# Minibinder edits against a 3CxxC-type domain-containing protein

The target was a 3CxxC-type domain-containing protein from Archelosauria.

Target sequence: EMQTLTMDSWREMFYEKIDEVKPQDKWDLTMHQDLDYNVLEPGWVQSVQEHAFASFQCSRCHHSWSSAQVVVLFHMYLDPHRRKSRVKMRVFRQECYECSEGNLEKPHFQEESVRRILAHLVNSIREKCYGEFVDHSQLAEVTVSGWPHGPHRSDHCEACRLGI

Starting minibinder: QPFYHHKLVLYLDFMEEALSFMRNMIKQGTANEHDVEMWKYILKEIGKNKKLSKEQKELYKQMKKAYKEMVKQVKAKQ

This is the structural model for those sequences.
């Protein structure tokens, strides 16, 4: 039996984390696989995470692979009336490396990976929706342009094809 | 541009999760040659950073140990 994290699991973990920092506001999280990185509605803000961890399995040849460069896109809206603030989420797919005409496969996330994604999302909400300072003092310095030429196959990455 | 714009931010939680992910792959025996190559490049990029904190340095050492174990496991399957 394959282990599956449902959208309800994502939503419950999100509610837990956002309620810790914004218990007075009502936030929701929904999947929108049509989100476009280049199109942002007035009043919305955007956050993208490019280094999420997930596993994949090809539906054709059953080859499995893991990635630390999974992309998740968020659009976030703080309701000015504080009654229904919203997060729309898109999870990007990857093609099988072994098939010449492989399907775009959805990533499978471990719970720990989902929790890290949502923790970073909540920090982005605090910064971009509420204008709060989020302490990044534990960050190492940014490393630029190291990964596009490694084992991550940009020609097999949905987000890379879309210019994200 | 199709070029992936990459700024790897070495949060402690990224490195902790990376180590956990590697250990799970080793425990489950699911790593393959692509995974080994992925972790090789990740470790190479982390190793270029000269200003890692004491905690990050410790996690990096543990990631290298996990990587070596993963390599042995993958070679044993060949």
């Amino acid at each position: 039996e394959m282990q599956t994290l449902t959208m309800d699991s994502w939503r419950e973990m999100f509610y837990e984390k956002i309620d810790e920092v914004k218990p007075q506001d009502k936030w929701d999280l929904t999947m929108h696989q049509d989100l476009d990185y280049n199109v942002l509605e007035p009043g919305w803000v955007q956050s993208v995470q490019e280094h999420a961890f997930a596993s994949f399995q090809c539906s054709r040849c059953h080859h499995s692979w893991s990635s630390a460069q999974v992309v998740v896109l968020f659009h976030m809206y703080l309701d000015p009336h504080r009654r229904k603030s919203r997060v729309k989420m898109r999870v990007f797919r990857q093609e099988c490396y072994e098939c010449s005409e492989g399907n775009l496969e959805k990533p499978h996330f471990q719970e720990e990976s989902v929790r890290r994604i949502l923790a970073h999302l909540v920090n982005s909400i605090r910064e971009k929706c509420y204008g709060e300072f989020v302490d990044h003092s534990q960050l190492a310095e940014v490393t630029v342009s190291g990964w596009p030429h490694g084992p991550h196959r940009s020609d097999h990455c949905e987000a890379c094809r879309l210019g994200i | 541009q199709p070029f992936y714009h990459h700024k790897l931010v070495l949060y402690l939680d990224f490195m902790e999760e990376a180590l956990s992910f590697m250990r799970n792959m080793i425990k489950q025996g699911t790593a393959n040659e692509h995974d080994v190559e992925m972790w090789k490049y990740i470790l190479k990029e982390i190793g270029k950073n000269k200003k890692l904190s004491k905690e990050q340095k410790e996690l990096y050492k543990q990631m290298k140990k996990a990587y070596k174990e993963m390599v042995k496991q993958v070679k044993a399957k060949q």

All structures and changes in binding reported here were computed, and none was measured.

## L8S/E17Y/S20H

L8S/E17Y/S20H was flagged for a predicted affinity loss relative to the starting design. On the binder's strand, L8 had rested against target H51 and W147, whereas serine made only a backbone hydrogen bond to target V144. In the first helix, Y17 still reached target F53 and S113 but lacked glutamate's salt bridge to R116, and H20 lost serine's hydrogen bond to target E112. The binder shifted, and any of these losses could have contributed.

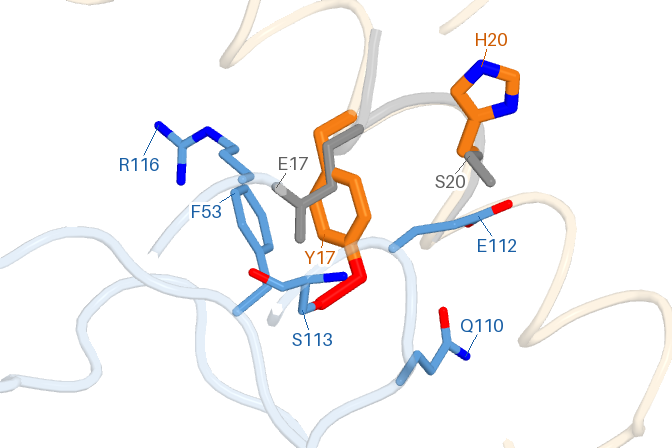
E17Y and S20H near target F53, E112, S113 and R116, with old side chains gray, new ones orange and target residues blue. Dashes in these pictures mark polar contacts in a single prediction; only those that persist from model to model count as bonds in the text.

## D13Y/I42V/Q56T

Computed against the current lead, still the starting design, D13Y/I42V/Q56T was negative for binding. Binder D13 had touched target R116 and hydrogen-bonded to H120, while tyrosine lay against target L139 instead. Binder V42 kept isoleucine's contact with target W147, and T56 dropped only marginal contacts. Removing an acid from beside an arginine and a histidine was a plausible cause, though not an isolated one.

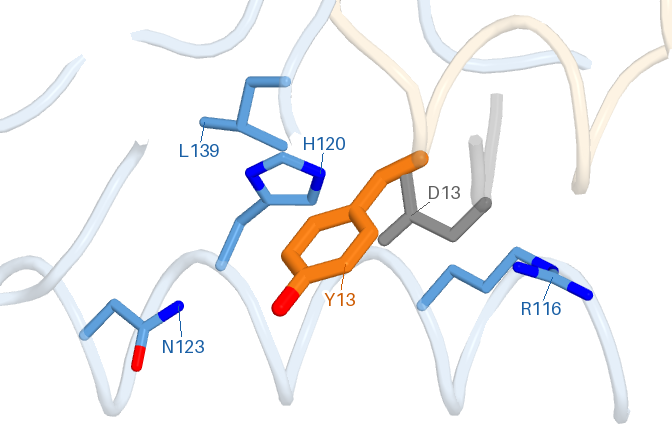
D13Y with target R116, H120 and L139.

## P2Y

Variant P2Y showed essentially no change in predicted affinity and was not kept. Neither proline nor tyrosine at this position in the binder's N-terminal loop held a stable contact with the target.

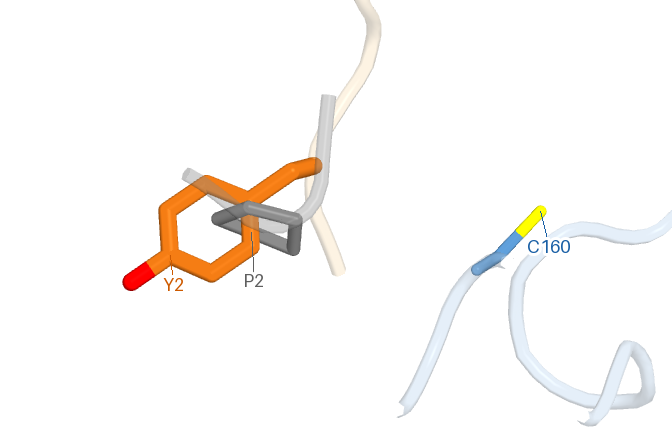
P2Y with target C160.

## L8M/Y11G/E45R

L8M/Y11G/E45R, within the binding region, had a roughly neutral influence on modelled binding and was not adopted. Binder M8 kept leucine's contact with target H51 and exchanged W147 for V144, consistent with a flexible nonpolar chain suiting this site. G11 lost tyrosine's contact with target H120, and R45 lost glutamate's with target G146. Binder H34 newly met target W65, so gains and losses may have cancelled.

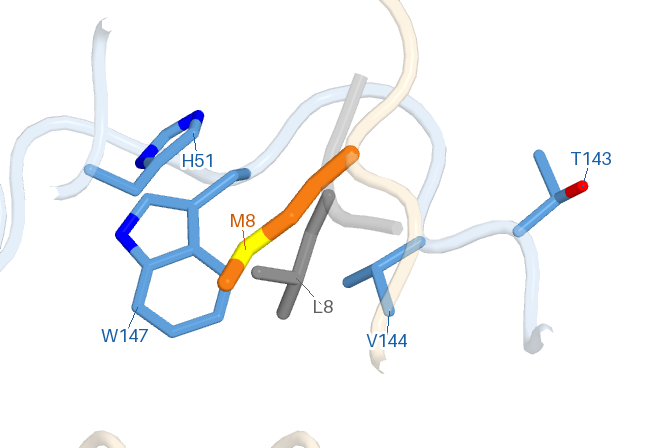
L8M with target H51, V144 and W147.

## E17R/D35E/I42R

E17R/D35E/I42R, compared with the current lead, was predicted to reduce affinity greatly. The variant could not be placed reliably on the target, so its contacts were unknown. Binder E17 had paired with target R116, D35 had hydrogen-bonded to the target S66 backbone, and I42 had leaned on target W147. Arginine at 17 might repel R116, and arginine at 42 would put charge at a nonpolar contact.

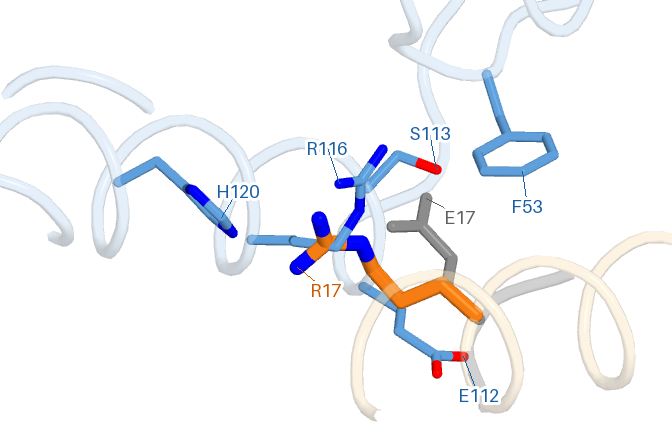
E17R laid onto the earlier design's pose, with target F53, S113 and R116.

## Y4F/Y11P/A18M

Y4F/Y11P/A18M was flagged for a likely loss of modelled affinity. Binder F4 lost tyrosine's contact with target E50, and P11 touched target L139 rather than H120. M18 met target F53 as alanine had, but binder E17 no longer did. The larger methionine may have crowded that site, although the edits were not separated.

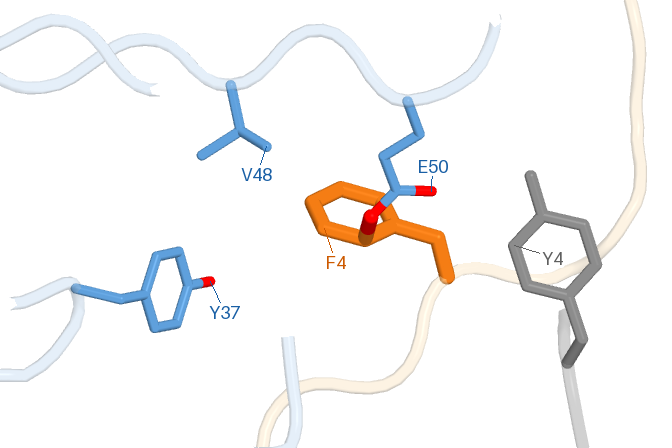
Y4F with target Y37, V48 and E50, the old binder laid onto the new pose.

## P2Y/Y4F/W39F

The computed outcome for P2Y/Y4F/W39F was positive for binding, and this variant became the current lead. Binder Y2 only grazed the target, while F4 retained target E50 and added I164. In the second helix, F39 kept tryptophan's contact with target F53, and the smaller ring may have made room for binder I42, which now reached F53 too. Binder D13 gained a salt bridge to target R116, although S20 and D35 lost hydrogen bonds. P2Y had been neutral alone, but the credit could not be assigned further.

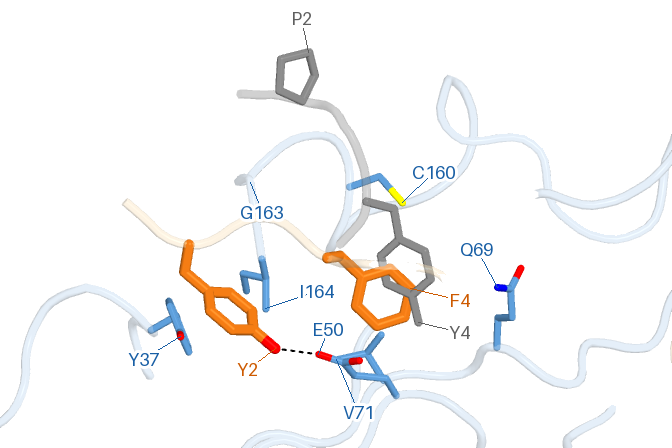
Y4F and P2Y with target Y37, E50, G163 and I164.

## F14I

Variant F14I showed a loss in predicted affinity. Binder F14 had touched target F53 and R116, but isoleucine retained only R116. The binder shifted, and its D13 lost the salt bridge to R116. This single edit suggested that a flat aromatic ring reached F53 in a way a shorter, branched side chain could not.

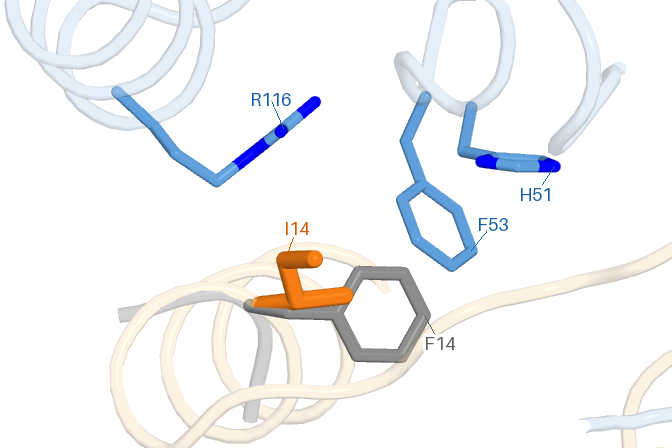
F14I with target H51, F53 and R116.

## L8R/F21L/E45K

In the binding region, L8R/F21L/E45K strongly disfavored modelled binding. Binder L8 had nestled against target H51, V142 and V144, with a backbone hydrogen bond to V142, whereas arginine made only glancing contacts. F21 had spanned target F53, A54, S66 and Q110, but leucine reached only F53. Binder position 45 remained peripheral. The pose moved and binder F39 left F53, suggesting that nonpolar packing had been disrupted.

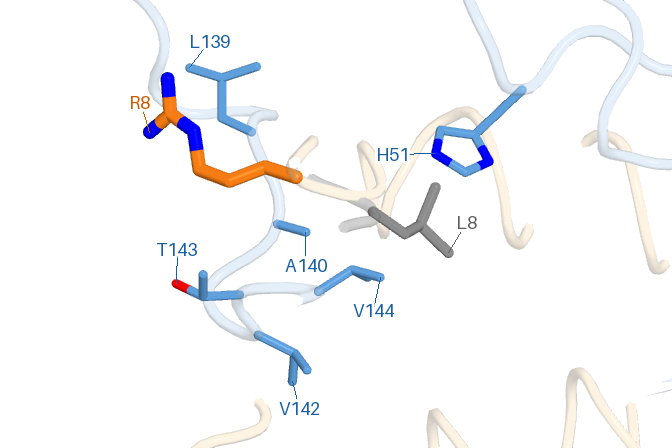
L8R with target H51, A140, V142 and V144.

## L8M/V9P/M15F

L8M/V9P/M15F was predicted to enhance affinity over the current lead and replaced it. Binder M8 touched target H51, V142 and V144 more lightly than leucine had. P9 gave up valine's contact with target L139 and brushed E141, while position 15 stayed clear of the target. These contacts did not explain the gain. Proline might have stiffened the binder's strand, or F15 might have supported its fold.

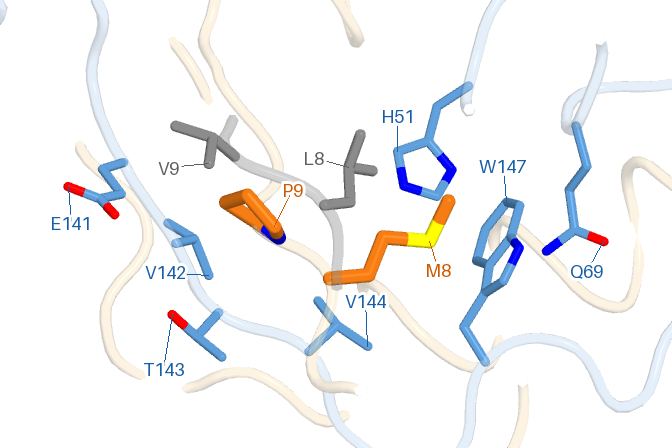
L8M and V9P with target H51, E141, V142 and V144.

## Y11G/F14I/K27E

Y11G/F14I/K27E drew a flag for lower predicted affinity. Binder Y11 had lain against target H120, L139 and E141, whereas glycine merely skimmed Q138 and L139. I14 weakened the contact with target F53, binder D13 again lost its salt bridge, and position 27 engaged nothing in either form. F14I had been unfavorable alone and Y11G tolerated in an earlier combination, making F14I the likelier cause.

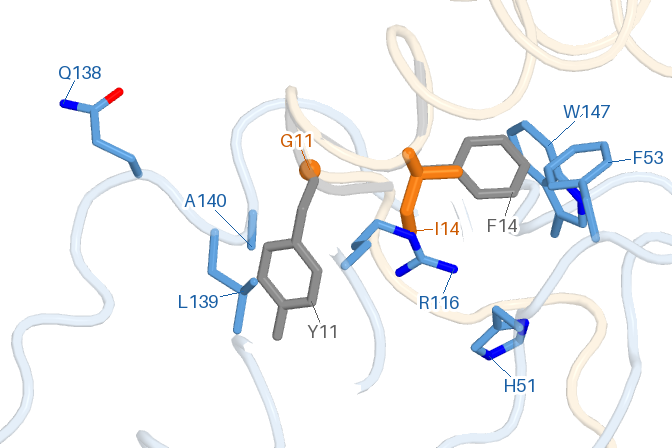
Y11G and F14I with target F53, R116, Q138 and L139.

## M8Q/F21V/I42A

Computed against the current lead, M8Q/F21V/I42A was strongly negative for binding. Binder Q8 settled against target E50 and H51, away from the valines that methionine had brushed. V21 kept only target F53 from phenylalanine's broad footprint, and A42 lost isoleucine's hold on target F53 and W147. The binder shifted, plausibly because the smaller side chains left the surface around F53 underfilled.

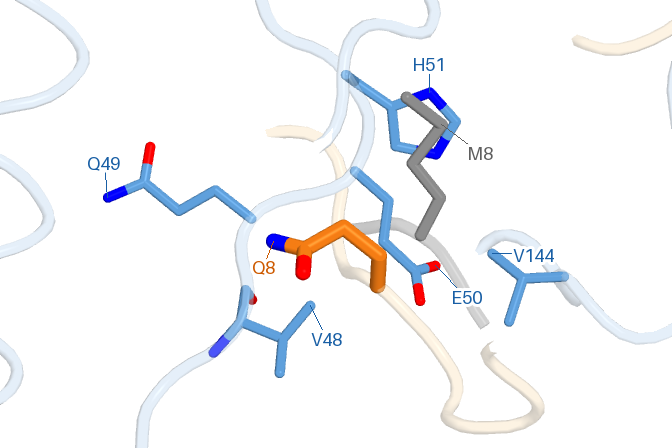
M8Q with target E50, H51 and V144, the old binder laid onto the new pose.

## M8A/E17L/N24D

Variant M8A/E17L/N24D showed a large loss in predicted affinity. Binder L17 occupied glutamate's site but could neither hydrogen-bond to target S113 and the F53 backbone nor form a salt bridge with R116. A8 touched only target H51, and D24 retained just a faint contact with target Q110 while losing M2. Together with the tyrosine and arginine variants, this suggested that position 17 needed its carboxylate.

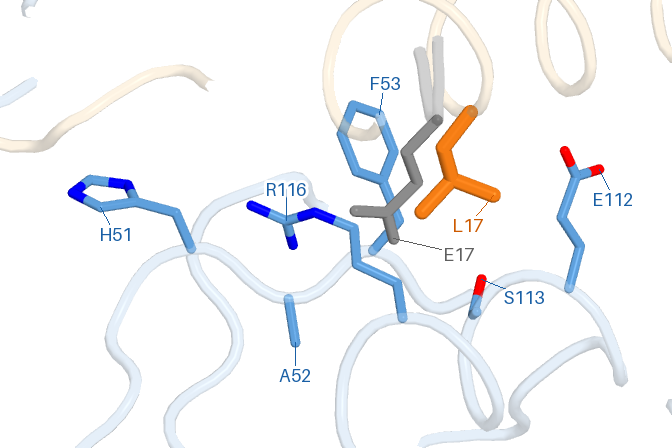
E17L with target F53, E112, S113 and R116.

## L10W/S20N/Q56V

L10W/S20N/Q56V disfavored modelled binding despite adding contacts. Binder W10 extended leucine's contact with target V142 to V144 and gained a backbone hydrogen bond. N20 hydrogen-bonded to target E112, which serine had only grazed, and V56 newly reached target E141. Binder E17 lost its hydrogen bond to the target F53 backbone, but the contacts otherwise offered little explanation.

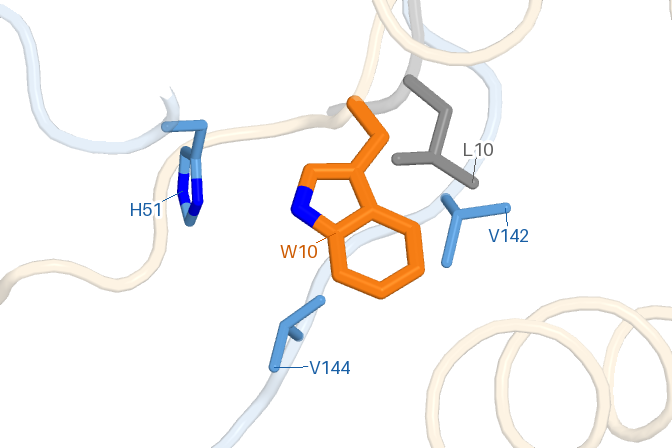
L10W with target H51, V142 and V144.

## M8W/F14K/H34D

M8W/F14K/H34D, compared with the current lead, was predicted to reduce affinity sharply. Binder W8 contacted target H51, F53 and V144 more fully than methionine had. K14 still touched target F53 and hydrogen-bonded to the H51 backbone, but placed a positive charge where a ring had been, possibly too close to target R116. Binder D34 kept histidine's hydrogen bond to target Y97 but lost W65. No edit was isolated, though the result fitted a preference for phenylalanine at 14.

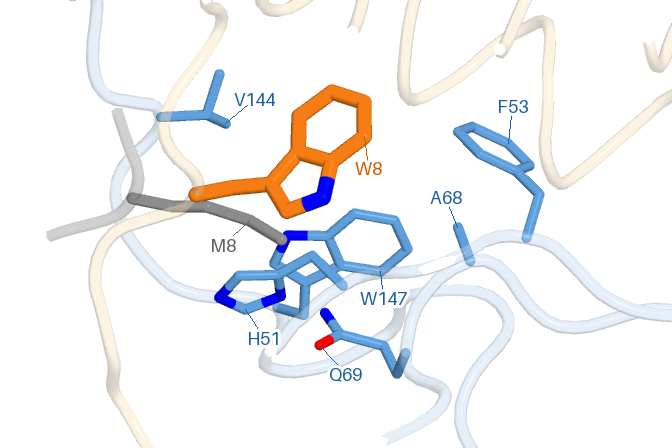
M8W with target H51, F53, V144 and W147.

## F21D

F21D was flagged for a large predicted affinity loss. Binder F21 had covered target F53, A54, S66 and Q110, whereas aspartate scarcely reached F53. The pose shifted, binder F39 left F53, and binder E17 and D35 lost hydrogen bonds to the target. As with leucine and valine, the footprint shrank, suggesting that the ring anchored the surrounding interface. Burying a charge here would probably add a further cost.

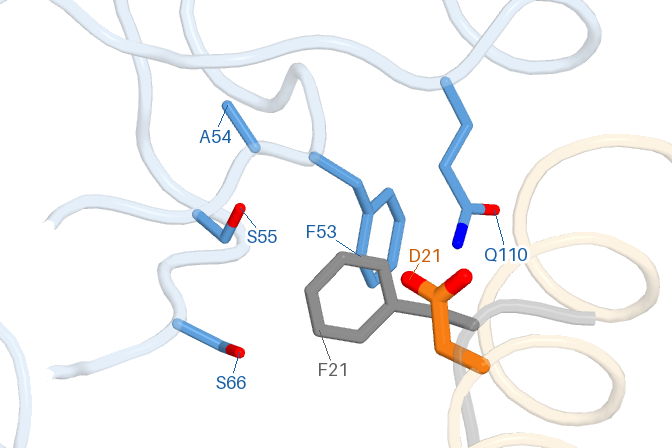
F21D with target F53, A54, S66 and Q110.

## H34Q

The computed outcome for H34Q was positive for binding, and it became the current lead. Binder H34 had rested against target W65 and hydrogen-bonded to Y97, while glutamine only brushed Y97. Binder M38, however, gained contact with target F53. The flexible, neutral side chain may have let the second helix settle closer, although the local contacts alone did not explain the gain.

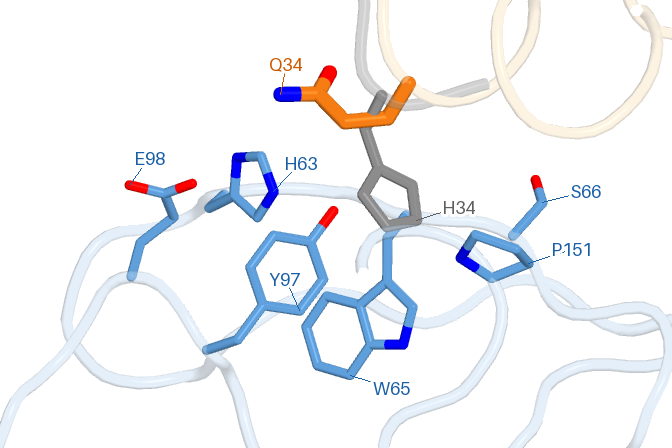
H34Q with target W65, S66 and Y97.

## Overall best design

The best design carried P2Y/Y4F/L8M/V9P/M15F/H34Q/W39F. It had a confidently modelled interface and was predicted to bind far better than the starting design.

Final minibinder: QYFFHHKMPLYLDFFEEALSFMRNMIKQGTANEQDVEMFKYILKEIGKNKKLSKEQKELYKQMKKAYKEMVKQVKAKQ

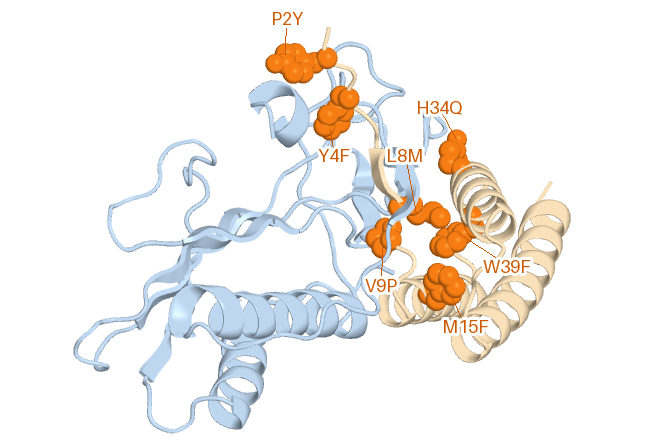
The final complex, with the target pale blue, the binder pale orange and side chains differing from the start as orange spheres.

## What the predictions favored

The predictions favored a largely nonpolar cluster around target F53, built from binder F14, A18, F21, M38, F39 and I42. Single edits supported phenylalanine at 14 and 21 most directly. Beside this cluster, acids were favored at binder 13 and 17, both forming salt bridges with target R116, with D13 also hydrogen-bonding to H120 and E17 to S113 and the F53 backbone.

Binder residues 6, 8 and 10 made backbone hydrogen bonds along target A140 to V144. Position 8 was best served by methionine or leucine, and neutral glutamine was preferred to histidine at 34.

The predictions argued against shrinking or charging the side chains at binder 14, 21 and 42, removing the acids at 13 and 17, and placing small, polar or very bulky residues at 8, although much of this evidence came from combined edits. Extra contacts alone did not reliably improve predicted affinity.